User: What surface does this minibinder cover on its target, a TerD domain-containing protein from a Deltaproteobacteria bacterium?

Target: MRRVATLLFFAFAARGAAESLHTEAAGIRFAVPRDWSRVPAPSDVRAAQYRIPRAAGDGEDGELVLFFFGKGQGGSAEDNLTRWYAQFTRPDGRASRDAATVTSRTVRGLRITAVDLPGTYLGGTPGSAPRPGFRLLAAVVEGEGGPWFFKAVGPSATIGAAKPGFEALLDSLQPHP

Starting binder: MDNRNMPPREKVEVLVMLFRRARRRRGLDYEAARREAFRVASLDFGMTADELDRLSGAFRRMV

Modelled complex:
Amino acid sequence: MRRVATLLFFAFAARGAAESLHTEAAGIRFAVPRDWSRVPAPSDVRAAQYRIPRAAGDGEDGELVLFFFGKGQGGSAEDNLTRWYAQFTRPDGRASRDAATVTSRTVRGLRITAVDLPGTYLGGTPGSAPRPGFRLLAAVVEGEGGPWFFKAVGPSATIGAAKPGFEALLDSLQPHP
Amino acid sequence: MDNRNMPPREKVEVLVMLFRRARRRRGLDYEAARREAFRVASLDFGMTADELDRLSGAFRRMV
């Protein structure tokens, strides 16, 4: 039996140490995949903004935004899930929340409510055309110095490819001392 | 797009929060802070011009 598959696995694992960059904003530390470029945020409630590179065949990049409205500001996890549900419709006309997968975890004392939501995206500037075949990965992060809100949105294949990096970002979360 | 999931009172509280943030963090005067709050409410909260017009009275009473 050949060991070629084991060597290839080690080669990818060795490069994995350079796959994310540690950063901070608004009193929270997190790791971002290297190929997600930081871009200027158009408002100061966006503590950080990143471009998620498009998957082959997609017509636009994804976007990750960290929102921070101030300590204790921005509403509950339920309030924010409801807002995100309202940014999507389904082709079959059913409620967008019925397509959502909601999970919870605790990381270093931070309570994280995350959502994965496919559909037609109505967000962006009011009056923008709906964008079918979109997907949202978002999280409400509660704890000392929070809350914080992570929102990744883009074409479904692009966001699907981004999901491991987004999950790793959530697992990396740490309050900034 | 019809976004009715945030009650009008909550929308006014968002406008007030954004206004106060602009005053504190950027030192903007009343009119500049109001314009910035309304700009961000449109950009980041999807509030339409018609919604903002309807909420202006309540906003002014709270600031």
């Amino acid at each position: 039996m050949r060991r070629v598959a084991t060597l290839l696995f080690f080669a990818f694992a060795a490069r994995g140490a350079a796959e994310s960059l540690h950063t901070e904003a608004a009193g929270i530390r997190f790791a971002v995949p290297r190929d997600w470029s930081r871009v200027p945020a158009p408002s100061d409630v966006r503590a950080a903004q990143y471009r998620i590179p498009r998957a082959a065949g997609d017509g636009e990049d994804g976007e990750l935004v960290l929102f921070f409205f101030g300590k204790g500001q921005g509403g509950s996890a339920e309030d924010n899930l409801t807002r995100w549900y309202a940014q999507f419709t389904r082709p079959d006309g059913r409620a967008s929340r019925d397509a959502a997968t909601v999970t919870s975890r605790t990381v270093r004392g931070l309570r994280i409510t995350a959502v994965d939501l496919p559909g037609t995206y109505l967000g962006g500037t009011p009056g923008s055309a709906p964008r079918p075949g979109f997907r949202l990965l978002a999280a409400v992060v509660e704890g000392e110095g929070g809350p914080w809100f992570f929102k990744a949105v883009g074409p479904s294949a692009t966001i699907g490819a981004a999901k491991p990096g987004f999950e790793a970002l959530l697992d990396s979360l740490q309050p900034h001392p | 797009m019809d976004n009715r999931n945030m009650p009008p009172r909550e929308k006014v509280e968002v406008l007030v929060m954004l206004f106060r943030r602009a005053r504190r963090r950027r030192g903007l005067d009343y009119e500049a802070a109001r314009r910035e709050a309304f700009r961000v409410a449109s950009l980041d909260f999807g509030m339409t011009a018609d919604e903002l017009d309807r909420l202006s009275g309540a906003f002014r009473r709270m600031v």

Expert: It covers the target's loop from Pro42 to Arg46, the stretch from Phe67 to Phe69, and a helix bearing Arg83, beside the loop ending at Pro126. All structures and binding outcomes here are computed, not measured.

User: The first trial makes N5V, R39K and G46A in the binder. Arg39 hydrogen-bonds to target Pro42's backbone; Asn5 and Gly46 only graze the target. True or false: binding weakens.

Expert: True, it is predicted to weaken. Lys39 keeps the hydrogen bond, but the binder shifts, losing packing on target Ser43 and Val45. Ala46 may restrict a loop that needs glycine's flexibility.

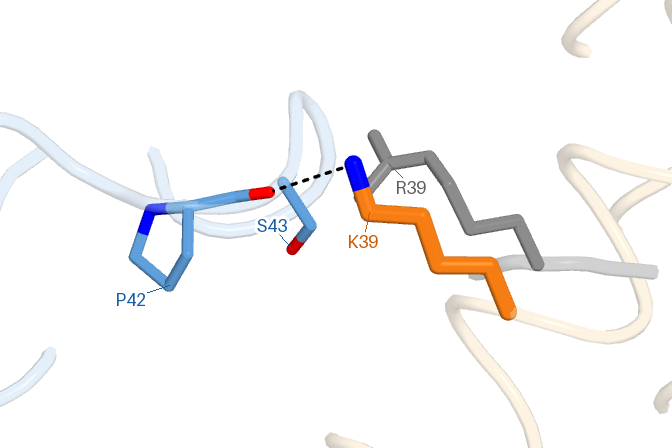
R39K near target Pro42 and Ser43, with the old side chain gray, the new orange and target residues blue. In every panel, a dashed line is a polar contact in that particular model; the description keeps to bonds found in a majority of the models.

User: Met6 rests on target Arg83, and Ser42 grazes target Pro126. Tell me whether M6Q with S42W improves or spoils binding.

Expert: The pair spoils predicted binding. Trp42 packs on target Thr125 and Pro126, but Gln6 leaves Arg83. The added packing may not repay that loss.

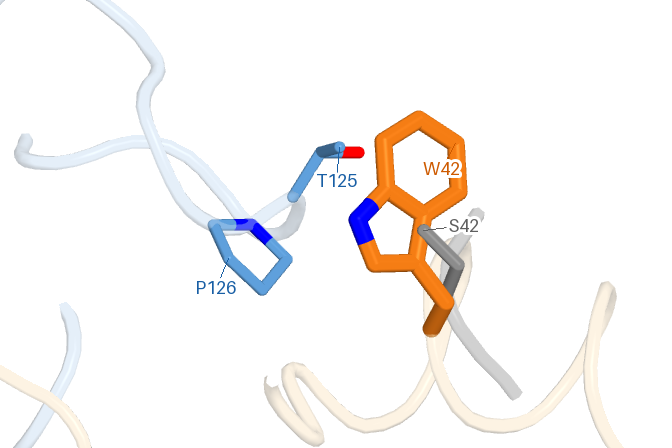
S42W beside target Thr125 and Pro126.

User: How do L43H and D44R look? Leu43 packs on target Pro42. Binder Asp44 hydrogen-bonds to target Ser43, lies against Val45 and Phe67, and forms a salt bridge with Arg46.

Expert: Very poor: predicted binding deteriorates sharply, with no reliable placement. Arginine would face the target's positive Arg46, so repulsion is a likely cause.

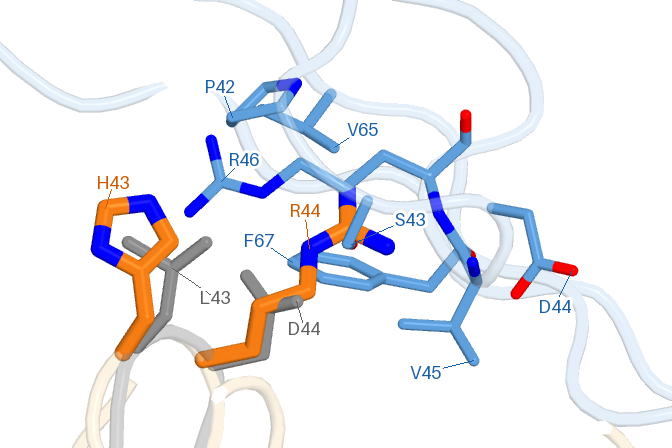
D44R and L43H overlaid on the earlier pose, near target Pro42, Ser43 and Arg46.

User: How does D44R with F45Y stack up against the working design? Phe45 sits on target Phe69.

Expert: Far behind in the predictions, again without a credible pose. The shared charge reversal is the suspect, leaving tyrosine's effect unknown.

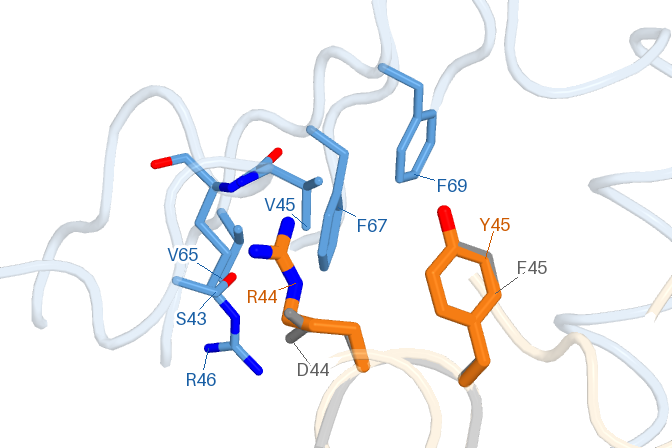
D44R and F45Y overlaid on the earlier pose, near target Arg46 and Phe69.

User: Met17 brushes target Phe69, and Met62 has no steady contact. Do M17F and M62A make it bind better?

Expert: Yes, predicted binding rises, and this becomes the working design. Phe17 packs on target Phe69 and Gln73, while binder Phe45 gains contact with target Arg83. Ala62 stays clear, so aromatic packing is the likelier explanation.

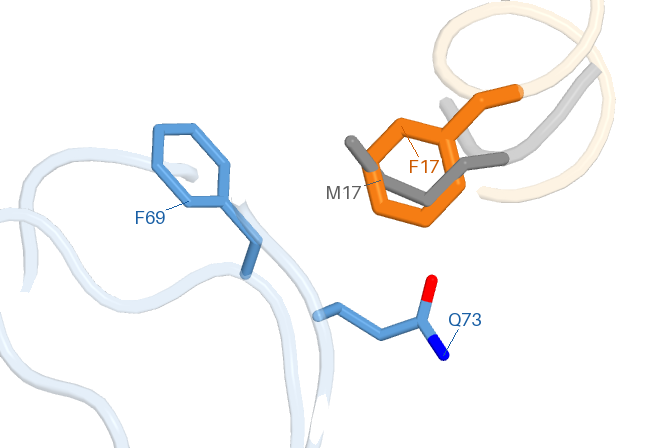
M17F beside target Phe69 and Gln73.

User: Next, F17Y and L43M change the residues resting on target Phe69 and Pro42. True or false: binding weakens.

Expert: True, and by a wide predicted margin. Tyr17 hydrogen-bonds to target Phe69's backbone but loses Gln73, Met43 still meets Pro42, and the binder moves. Accommodating the hydroxyl may disturb the fit, though methionine could contribute.

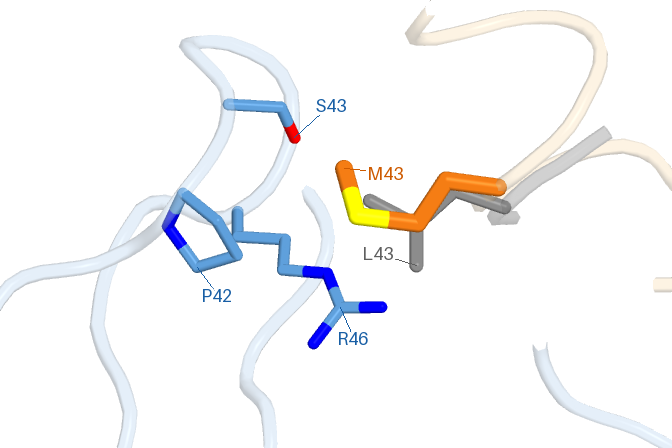
L43M near target Pro42, Ser43 and Arg46.

User: Tell me whether R26Q with S42N helps or hurts. Arg26 skims target Asp44, and Ser42 skims target Pro126.

Expert: It helps in the predictions, and both are kept. Asn42 packs on target Pro126, Gln26 remains marginal, and binder Arg25 now also packs against its salt-bridge partner, target Asp44. A modest polar side chain may suit that loop's edge.

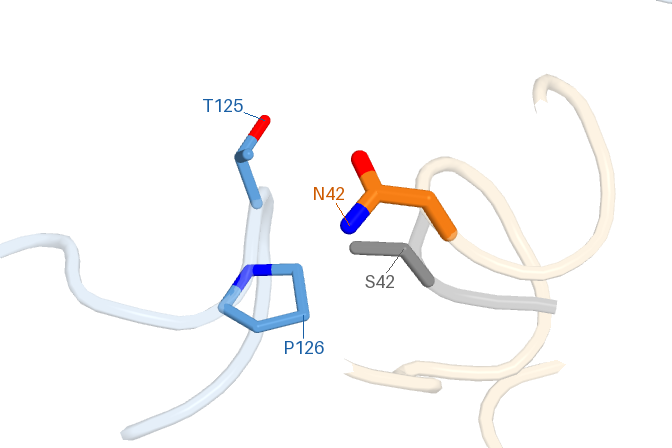
S42N beside target Thr125 and Pro126.

User: How do D2Q, L43I, D44E and F45Y look? Asp2 touches target Gln87; the others hold target Pro42, Arg46 and Phe69, respectively.

Expert: Very poor, with far weaker predicted binding and no dependable pose. Glutamate preserves the charge but is longer, so geometry may matter, although any of these replacements could be responsible.

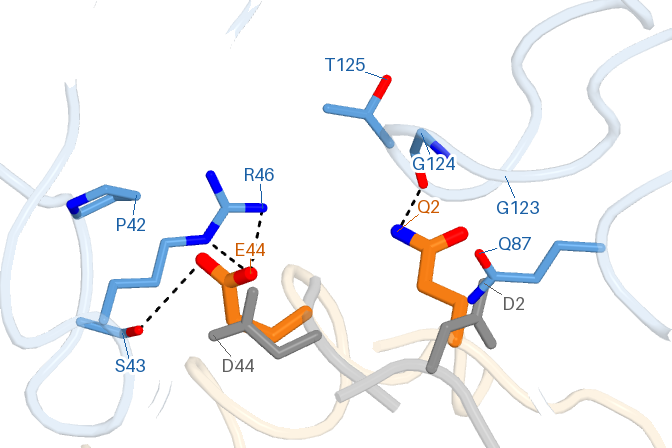
D44E and D2Q among target Ser43, Arg46 and Gln87.

User: Tyr30, Glu51 and Asp53 make no lasting target contact. How does Y30R, E51D and D53E compare with the working design?

Expert: It is predicted to come out ahead, and all three carry forward. The new residues also stay off the target, so contacts do not explain the gain.

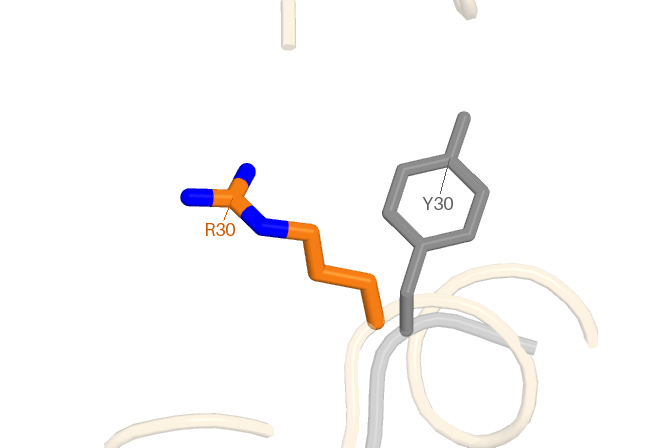
Y30R, with no target residue close enough to draw.

User: Neither Met6 nor Glu13 steadily touches the target now. Do M6G and E13A improve binding?

Expert: No, modelled binding is worse. Both positions remain out of contact, but binder Arg4 loses packing on target Leu122, and binder Arg21 on target Phe69. The effect seems indirect.

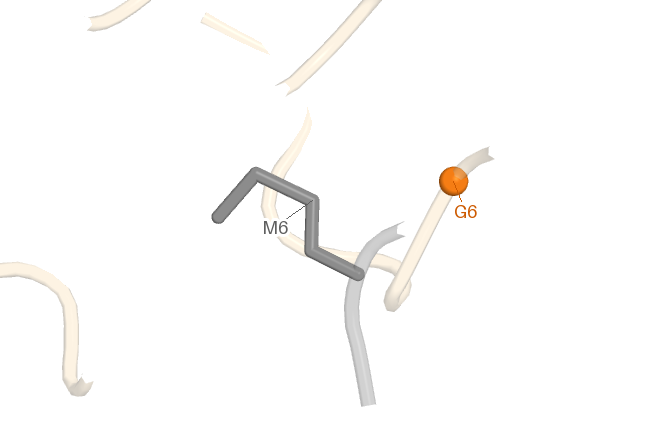
M6G, with no target residue within drawing range.

User: Arg25 pairs with target Asp44, and Asn42 now only brushes target Thr125 and Pro126. True or false: R25H with N42F weakens binding.

Expert: True, predicted binding falls steeply, leaving no trustworthy pose. Histidine, shorter and mostly neutral, probably gives up the salt bridge, and phenylalanine may crowd the loop.

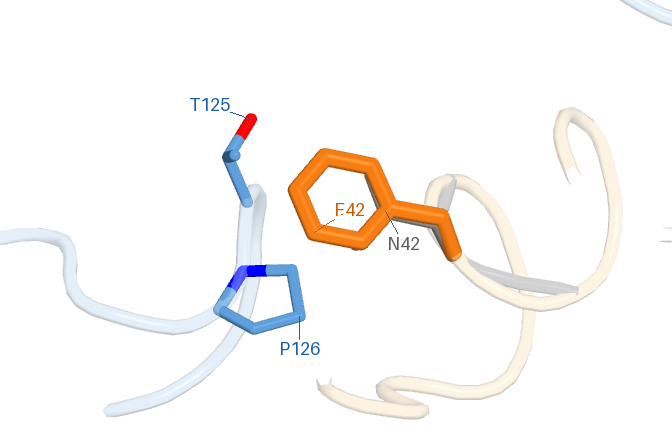
N42F overlaid on the earlier pose, beside target Thr125 and Pro126.

User: Tell me whether N42L with F45P improves or spoils things. Asn42 borders target Pro126, and Phe45 lies on target Phe69.

Expert: It badly spoils predicted binding, and placement is uncertain. Proline removes an aromatic ring and constrains the backbone, plausibly undoing the packing on Phe69.

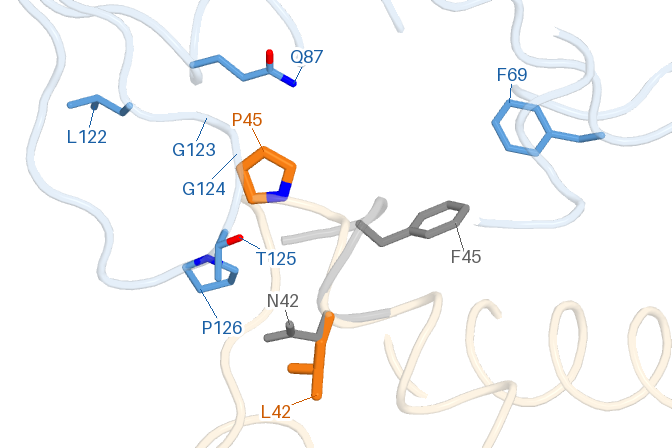
N42L and F45P overlaid on the earlier pose, near target Phe69, Thr125 and Pro126.

User: How do F17M, L18F and V40T look? Phe17 packs on target Phe69, Leu18 grazes target Val45, and Val40 meets target Ser43.

Expert: Very poor; computed binding drops sharply, with no convincing pose. The starting design tolerates Met17, so extra bulk at 18 or polarity at 40 probably contributes.

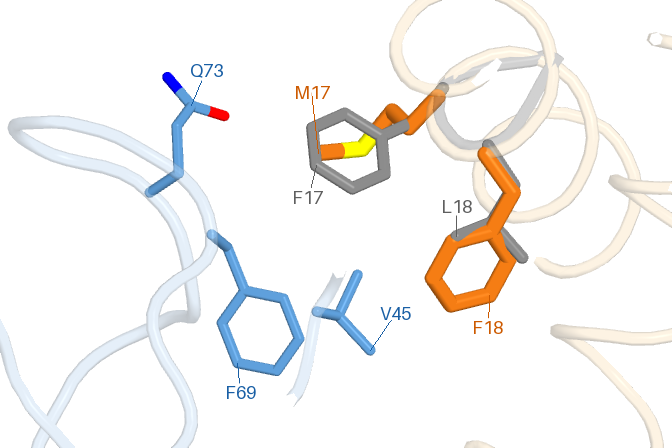
F17M and L18F overlaid on the earlier pose, near target Val45, Phe69 and Gln73.

User: How does N3V, M6G, P7S and R35E stack up? Asn3 packs on and hydrogen-bonds to target Arg83; the others lack steady contacts.

Expert: It is ahead in the predictions and becomes the working design. Val3 only skims target Arg83, but binder Asp2's backbone now hydrogen-bonds to it, while binder Arg4 leaves target Leu122. The binder's tail may settle differently. M6G also appears in a losing trial, so its own effect is unclear.

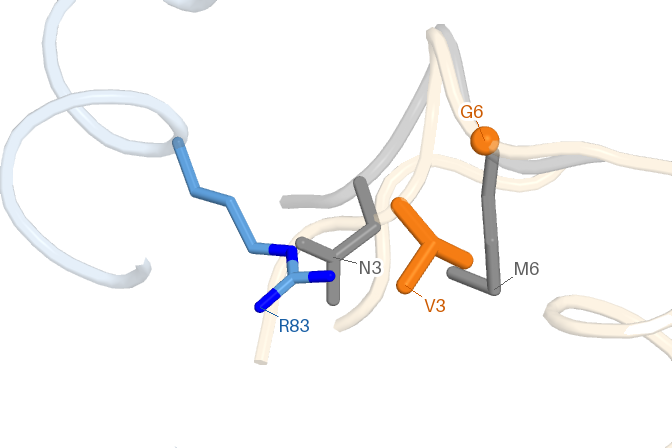
N3V and M6G near target Arg83.

User: Met1 packs on target Phe69, and Arg25 bridges to target Asp44. Do M1W and R25N give better binding?

Expert: No, it is predicted to bind worse. Trp1 only brushes target Phe69 and its surroundings, and Asn25 loses the salt bridge. Binder Arg21 gains a hydrogen bond to target Asp44's backbone, apparently too little compensation.

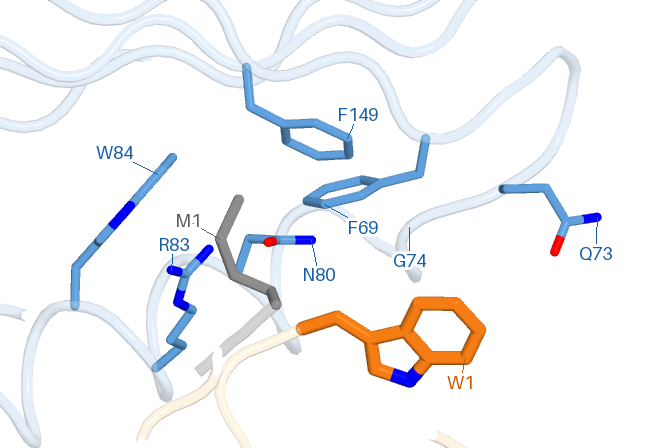
M1W near target Phe69, Gln73, Asn80 and Arg83.

User: Phe17 rests on target Phe69, and binder Asp44 pairs with target Arg46. True or false: F17A with D44K weakens binding.

Expert: True, it is predicted to be far weaker, with no reliable pose. Alanine removes the ring and lysine brings positive charge toward Arg46; both probably hurt.

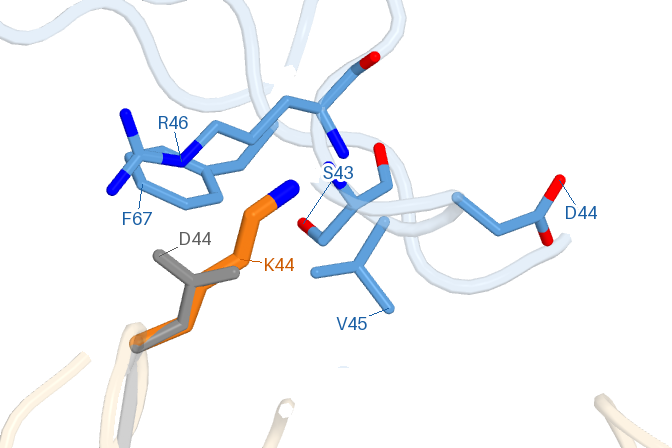
D44K overlaid on the earlier pose, near target Ser43, Arg46 and Phe67.

User: Which design is best overall?

Expert: The one carrying N3V, M6G, P7S, M17F, R26Q, Y30R, R35E, S42N, E51D, D53E and M62A. It is predicted to bind far better than the start, with a confidently modelled interface.

Final binder: MDVRNGSPREKVEVLVFLFRRARRRQGLDREAAREEAFRVANLDFGMTADDLERLSGAFRRAV

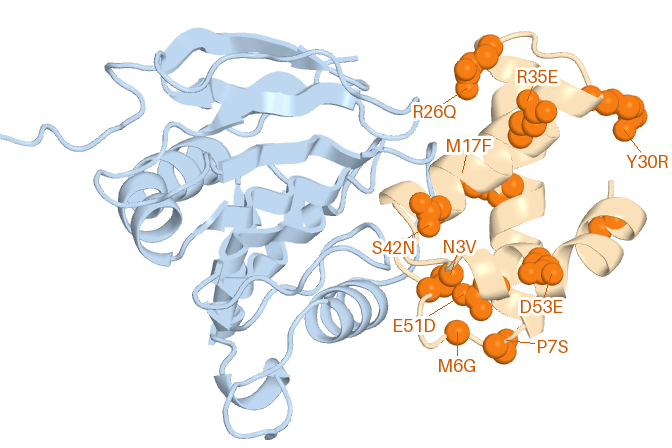
The final complex, with the target pale blue, the binder pale orange and side chains that differ from the start as orange spheres.

User: What does this target want from a binder?

Expert: The predictions favor complementary charges along the target's Pro42 to Arg46 loop. Binder Asp44 supplies a short acid for target Ser43 and Arg46, while binder Arg21 and Arg25 reach target Asp44 with long, positive side chains. Binder Leu43 and Val40 provide nonpolar packing on that loop, and binder Arg39 bonds to its backbone.

Target Phe69 favors hydrophobic neighbors, here binder Phe17, Phe45 and Met1. Target Arg83 is met by binder Glu10 and the backbone of binder Asp2. Beside target Pro126, asparagine at binder position 42 fares better than the large hydrophobic residues tried.

The predictions argue against replacing binder Asp44, especially with a positive residue, giving up Arg25, or changing either phenylalanine. Because every trial combines replacements, these preferences are inferences rather than isolated effects.